# Mutating a minibinder against a YheE family protein

The target was a YheE family protein from Bacillales.

Target sequence: MMTHFTYQPFLSKQTRRREYRISFFYKGQLYNGIYHYDGQIDWDERPDEADIKKLTTQVHEFMLFHVYDA

Starting minibinder: GVVAVDLDRGRILGDAAEAEELRRPRDPDEPPPALGFINLEDPERSVRRLAARLRRARRRGRRRFLVILVADSEEELARARRYLARVPALAAQ

This is the structural model for those sequences.
């Protein structure tokens, strides 16, 4: 469902923690955002209300599986 | 939402001020909190995975654990909290 998921680490000046700029496609649309050290997601453009719960859930699953559990 | 867990005491922090304090860094050299997640589409698997993540965080010396709850309603949030309470490492304090 989510495709071409990428994550790039950066050092946040505000939190002084490693956080991730994320990017992926969903239903042909590109989404970008920041995955914060505490699990908050800041979207560049907020997803439609019909999709936001599913997208948020899938991003958390991806990040925990590939980044935080690896 | 986010629920904070105090790993030193093995308890869930319910006070919003306590949870917010645990989430925010106090010291830039302090390690970030470990993360967990309850996915209501597969809550039994979430409980097992969360228990394993909590044990790993304790072995790595982490003091803080944040559990992410994605819920659209107070009913879903309450359901997610009930699953969180079933995690053995939290129930066994």
């Amino acid at each position: 469902m989510m495709t071409h998921f990428t994550y790039q680490p950066f050092l946040s000046k505000q939190t002084r923690r490693r956080e991730y700029r994320i990017s992926f496609f969903y239903k042909g649309q590109l989404y970008n955002g920041i995955y914060h050290y505490d699990g908050q997601i800041d979207w560049d453009e907020r997803p439609d209300e019909a999709d936001i719960k599913k997208l948020t859930t899938q991003v958390h699953e991806f990040m925990l599986f590939h980044v935080y559990d690896a | 939402g986010v629920v904070a867990v105090d790993l030193d005491r093995g308890r869930i922090l319910g006070d919003a001020a306590e949870a917010e304090e645990l989430r925010r860094p106090r010291d830039p050299d302090e390690p970030p909190p470990a993360l967990g997640f309850i996915n209501l589409e597969d809550p039994e698997r979430s409980v097992r995975r969360l228990a394993a993540r909590l044990r790993r965080a304790r072995r790595r010396g982490r003091r803080r654990f944040l559990v992410i709850l994605v819920a659209d309603s107070e009913e879903e949030l309450a359901r997610a909290r009930r699953y969180l309470a079933r995690v053995p490492a939290l129930a066994a304090q």

All structures and effects on binding here are a prediction model's estimates, not measured results.

1. The pair p.Val2Ser and p.Gly10Ser was flagged for a large predicted gain in affinity. Neither position, in the binder's first and second strands, made steady contact with the target before or after, and binder Arg23 lost its salt bridge to target Asp38. The contacts did not explain the gain, and neither serine could be credited alone. Both were carried into the template, the best design so far.

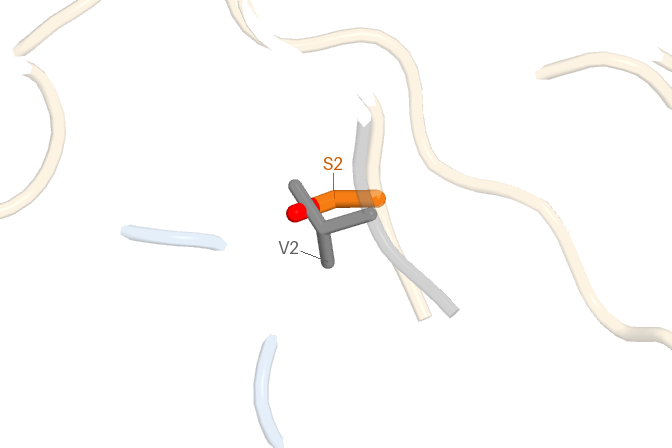
Close-up of p.Val2Ser, with the old side chain gray and the new one orange; target residues, blue elsewhere, are too distant to be drawn. The close-ups each come from a single predicted structure, whose polar contacts are dashed; the text counts only contacts that most of the models share.

2. For the p.Phe37Ile and p.Asp72Glu variant, predicted affinity fell far below the template's. Binder Phe37, in the third strand, had rested against target Thr57, His60 and Glu61, while binder Asp72, in a loop, had formed a salt bridge with target Lys53. The variant could not be placed on the target with confidence. Losing the broad aromatic ring or lengthening the acidic side chain may have spoiled the fit.

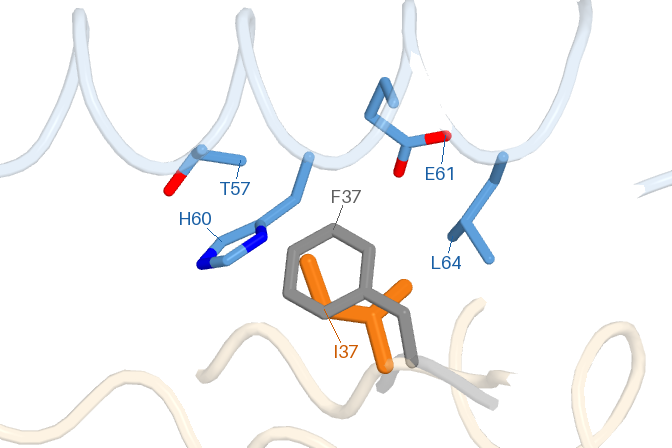
Close-up of p.Phe37Ile with target Thr57, His60, Glu61 and Leu64.

3. Mutant p.Glu30Trp showed greatly diminished binding in the prediction. Binder Glu30, in the loop after the first helix, had made a backbone hydrogen bond with target Arg17, which the tryptophan only grazed. The binder shifted: its Pro32 left target Arg17 and Tyr37, its Leu35 left target Asp38, and its Arg26 came near the like charge of target Arg17. A bulky, neutral ring probably suited this basic patch less well than an acid.

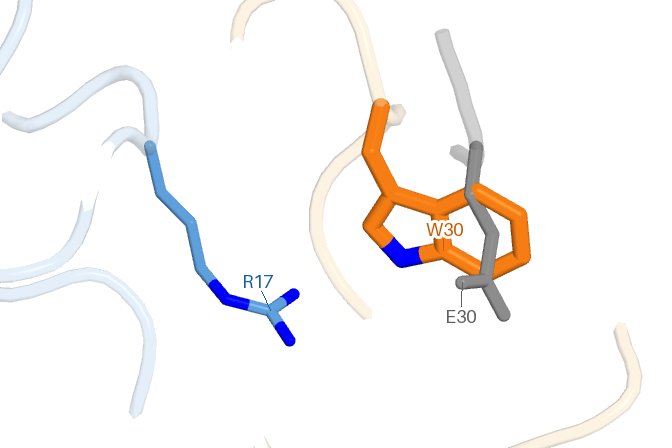
Close-up of p.Glu30Trp with target Arg17, the old binder laid onto the new pose.

4. With p.Asp27Asn and p.Pro33Leu, modelled binding deteriorated sharply. In the same binder loop, position 27 went from brushing target Arg17 to brushing Arg16, and the leucine kept the proline's contact with target Tyr37. Binder Glu30 and Pro32 lost their holds, although binder Arg23 regained target Asp38 and binder Pro25 reached target Thr15. Removing either a charge or a rigid proline could have unsettled the loop.

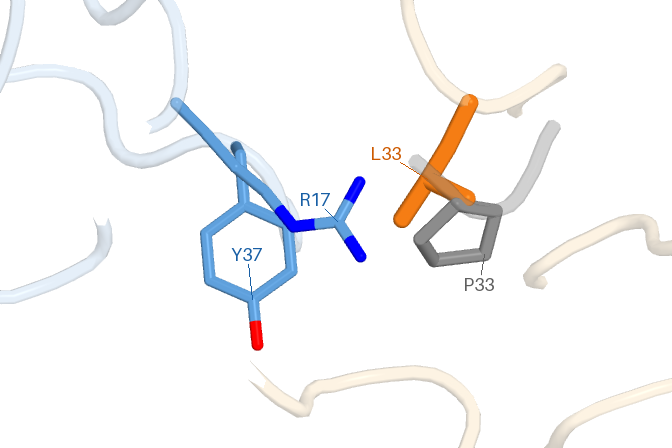
Close-up of p.Pro33Leu with target Arg17 and Tyr37.

5. The mutation p.Arg24Leu was flagged for a large predicted loss of affinity. Binder Arg24, early in that loop, had only skimmed target Tyr37, yet the variant had no reliable binding pose. So faint a contact did not account for the result.

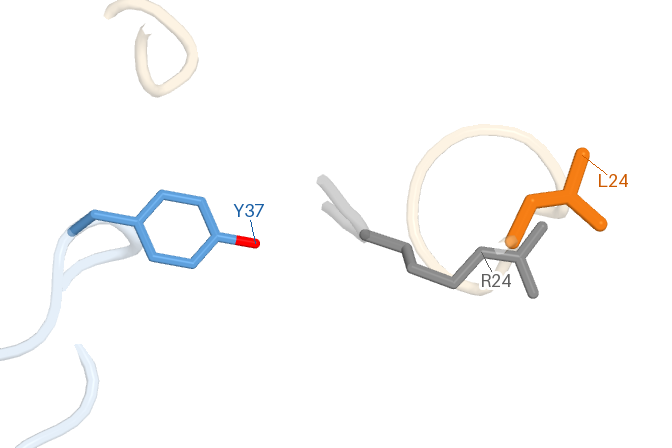
Close-up of p.Arg24Leu with target Tyr37, the variant laid onto the earlier design's pose.

6. For the p.Phe37Tyr and p.Asp72Arg variant, computed affinity fell steeply, and its position on the target became uncertain. Tyrosine added a hydroxyl to the ring that had lain against target Thr57, His60 and Glu61. Arginine put a positive charge where an acid had paired with target Lys53. Repulsion was a plausible cause, but the trial could not separate it from any cost of the hydroxyl.

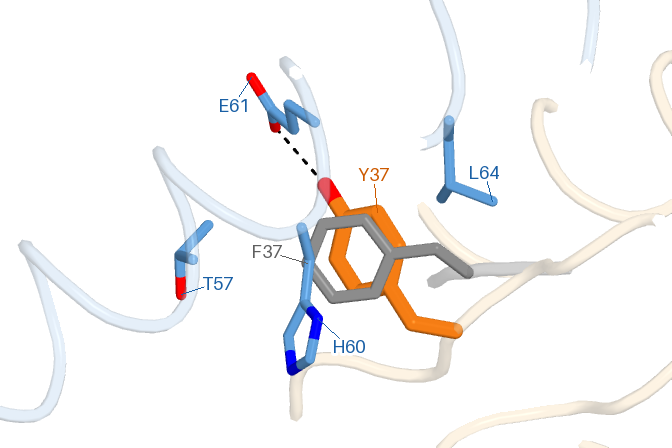
Close-up of p.Phe37Tyr with target Thr57, His60, Glu61 and Leu64.

7. Mutant p.Arg53Val was predicted to bind much more weakly. From the second helix, binder Arg53 had both leaned on target Leu64 and formed a salt bridge with target Asp69. The short, uncharged valine hardly reached that aspartate, and binder Pro32 also lost its contacts. New contacts from binder Arg23 and Ile68 apparently could not replace the arginine's reach and charge.

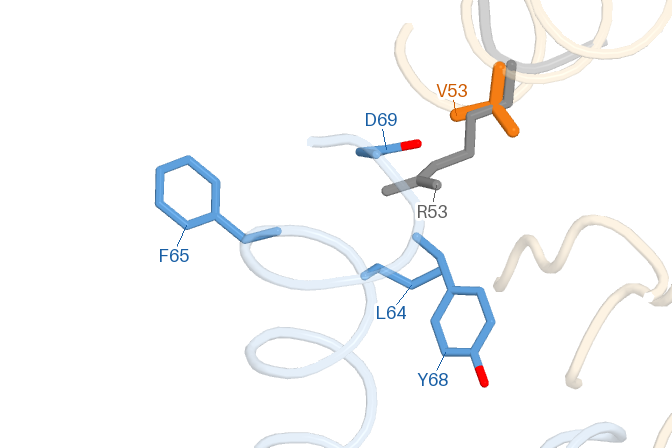
Close-up of p.Arg53Val with target Leu64, Phe65, Tyr68 and Asp69.

8. With p.Ile68Leu, predicted binding improved. Binder Ile68, in the fourth strand, had packed against target His60. Leucine kept that contact and added target Gly39, while binder Val70 gained target Lys53. Leucine is the same size as isoleucine but branches farther from the backbone, which probably fitted this surface better. The mutation joined the two serines in the template.

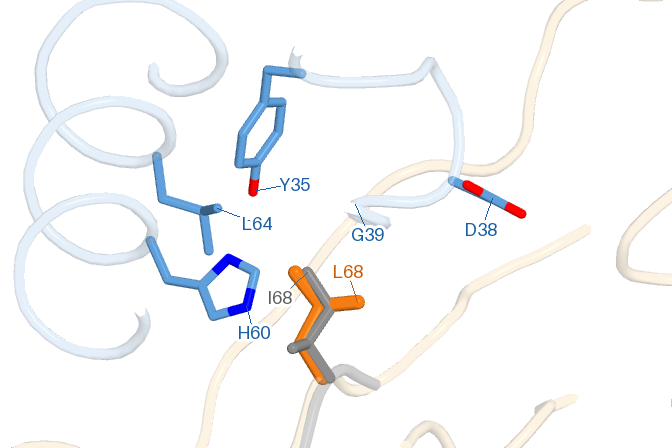
Close-up of p.Ile68Leu with target Tyr35, Asp38, Gly39, His60 and Leu64.

9. The prediction for p.Pro28Phe pointed to a large affinity loss. Binder Pro28 had sat against target Arg16, whereas phenylalanine lay on target Leu11 and Arg18. The loop's contacts were reshuffled: binder Leu22 and Pro25 found partners, binder Glu30 and Pro32 lost theirs, and binder Arg26 approached the similarly charged target Arg17. The compact proline may have held the loop in a more useful shape.

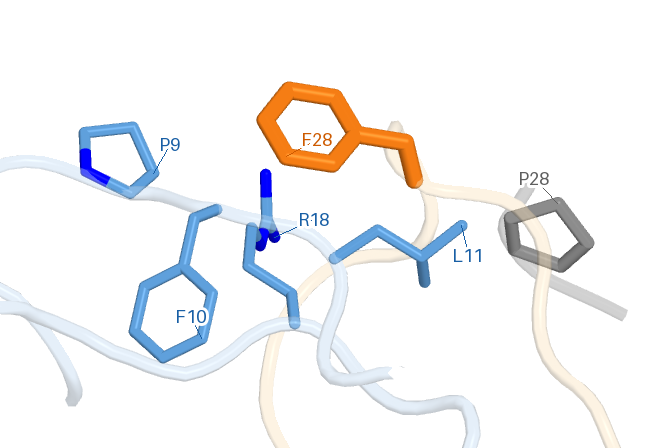
Close-up of p.Pro28Phe with target Pro9, Phe10, Leu11 and Arg18, the old binder laid onto the new pose.

10. For the p.Glu76Gln variant, expected affinity fell relative to the template. Binder Glu76, in the third helix, had formed a salt bridge with target Lys53, and glutamine made only glancing contact with it. Because the two side chains are nearly the same shape, the missing negative charge was the likely cause.

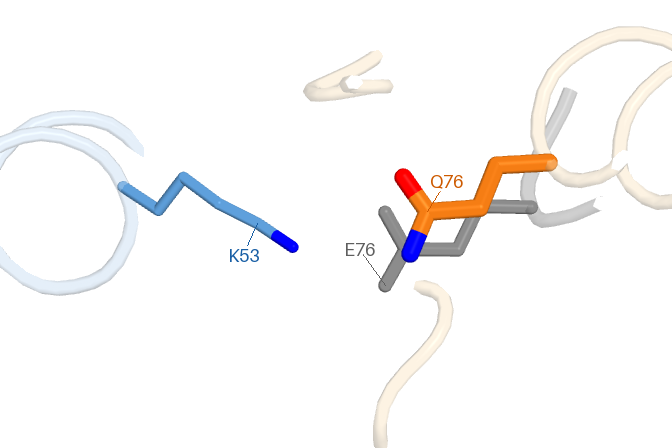
Close-up of p.Glu76Gln with target Lys53.

11. The double mutant p.Arg24Val and p.Pro32Glu showed diminished binding in the model. Valine, like the arginine, scarcely met target Tyr37, and glutamate kept the proline's packing against target Arg17 and Tyr37. Binder Phe37 even gained target Leu64. These contacts offered no clear explanation, and either loop mutation could have been responsible.

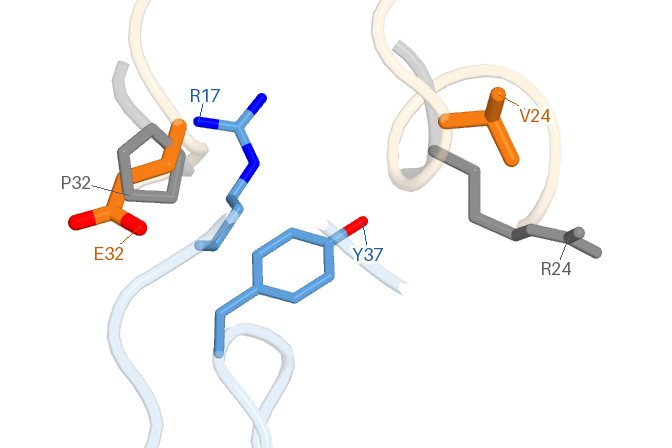
Close-up of p.Pro32Glu and p.Arg24Val with target Arg17 and Tyr37.

12. With p.Arg24Ile, computed binding deteriorated greatly. Contact with target Tyr37 stayed marginal. Farther away, binder Arg53 traded its packing against target Leu64 for a hydrogen bond to the backbone of target Tyr68, and binder Phe37 picked up that leucine. Every variant with a hydrophobic residue at binder position 24 had fared worse, suggesting that the arginine helped indirectly, perhaps through the loop's shape.

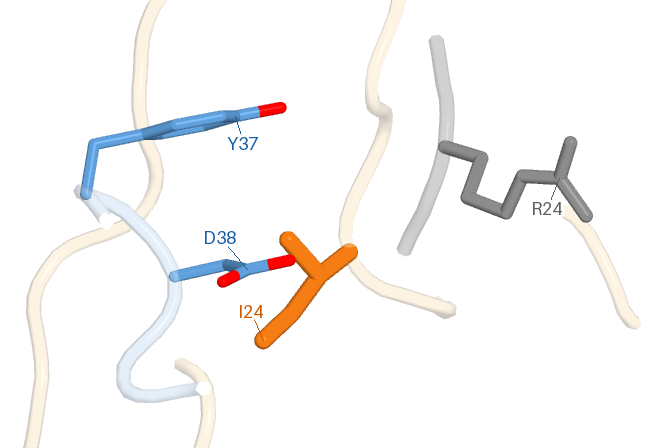
Close-up of p.Arg24Ile with target Tyr37 and Asp38, the old binder laid onto the new pose.

13. The mutation p.Leu35Val was flagged for a large drop in predicted affinity. Binder Leu35, in the third strand, had spanned target Asp38 and Tyr68. Valine kept the tyrosine but exchanged the aspartate for target Leu64, which binder Phe37 also gained. Leucine's extra length seemed to let it bridge a target loop and a target helix, where valine engaged only the helical side.

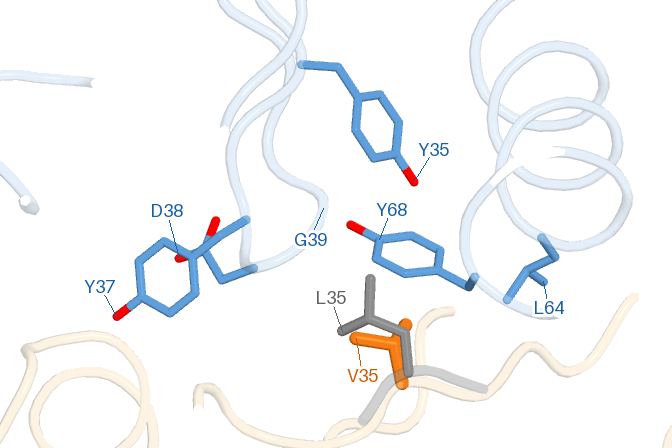
Close-up of p.Leu35Val with target Tyr35, Tyr37, Asp38, Gly39, Leu64 and Tyr68.

14. For the p.Phe37Leu variant, modelled affinity fell sharply. Leucine still touched target His60 and Glu61 but met Leu64 in place of Thr57. Binder Arg23, Leu35 and Asn39 gained contacts, while binder Pro32 lost target Arg17. This single mutation suggested that hydrophobicity was not enough here, and that the flat ring covered the target helix better.

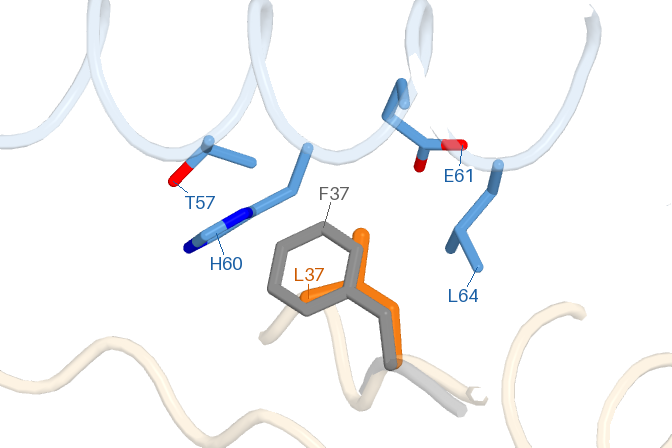
Close-up of p.Phe37Leu with target Thr57, His60, Glu61 and Leu64.

15. Mutant p.Ala17Pro showed enhanced binding in the prediction. This position in the binder's first helix had no lasting target contact with either residue, and binder Arg23 lost its backbone hydrogen bond with target Tyr37. The contacts left the gain unexplained, though proline may have usefully restricted the backbone. The mutation entered the template.

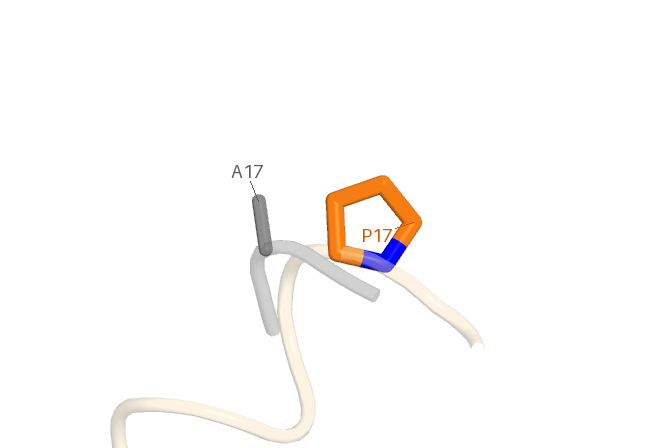
Close-up of p.Ala17Pro, with no target residue near enough to be drawn.

16. With p.Glu30Gln, predicted binding deteriorated by a wide margin. Glutamine preserved the backbone hydrogen bond with target Arg17. Elsewhere, binder Arg24 gained a hydrogen bond to target Gln40, and binder Arg53 lost one to the backbone of target Leu64. Since both glutamine and tryptophan did poorly here, the negative charge probably mattered near the target's arginines, even without a direct salt bridge.

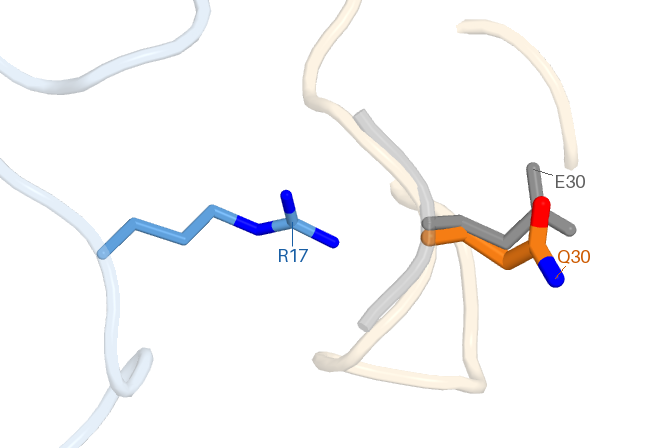
Close-up of p.Glu30Gln with target Arg17.

The best design came from trial 15 and carried p.Val2Ser, p.Gly10Ser, p.Ala17Pro and p.Ile68Leu. It was predicted to bind far better than the starting minibinder, with a confidently modelled interface.

Final minibinder: GSVAVDLDRSRILGDAPEAEELRRPRDPDEPPPALGFINLEDPERSVRRLAARLRRARRRGRRRFLVLLVADSEEELARARRYLARVPALAAQ

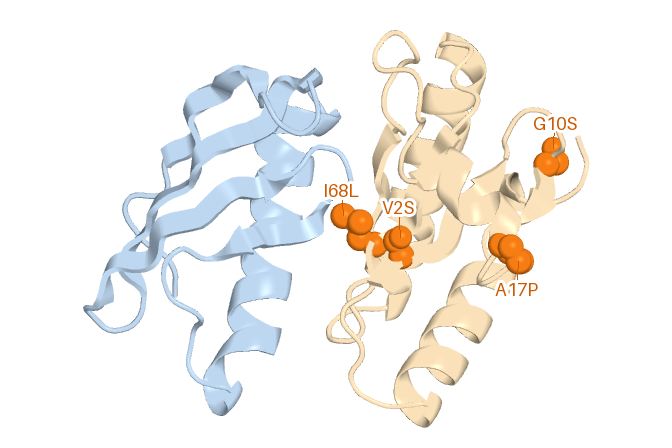
The whole final complex, with the target pale blue, the binder pale orange and the side chains that differ from the start as orange spheres.

Against this target, the predictions favored a closely fitted hydrophobic center: binder Phe37 against target Thr57, His60 and Glu61, binder Leu35 between target Asp38 and Tyr68, and binder Leu68 against target Gly39 and His60. Complementary charges surrounded it, with binder Arg53 and Arg56 at target Asp69, binder Arg49 at target Glu61, and binder Asp72 and Glu76 at target Lys53. Of those charges, only Arg53 and Glu76 were tested singly.

Beside target Arg16, Arg17 and Tyr37, the predictions favored a binder loop that kept Arg24, an acid at position 30 and its prolines, although Pro32 and Pro33 were changed only alongside other residues. They disfavored adding hydrophobic bulk to that loop, shrinking the central side chains and neutralizing salt bridges. The predicted gains came from one subtle reshaping at the interface and from mutations away from it.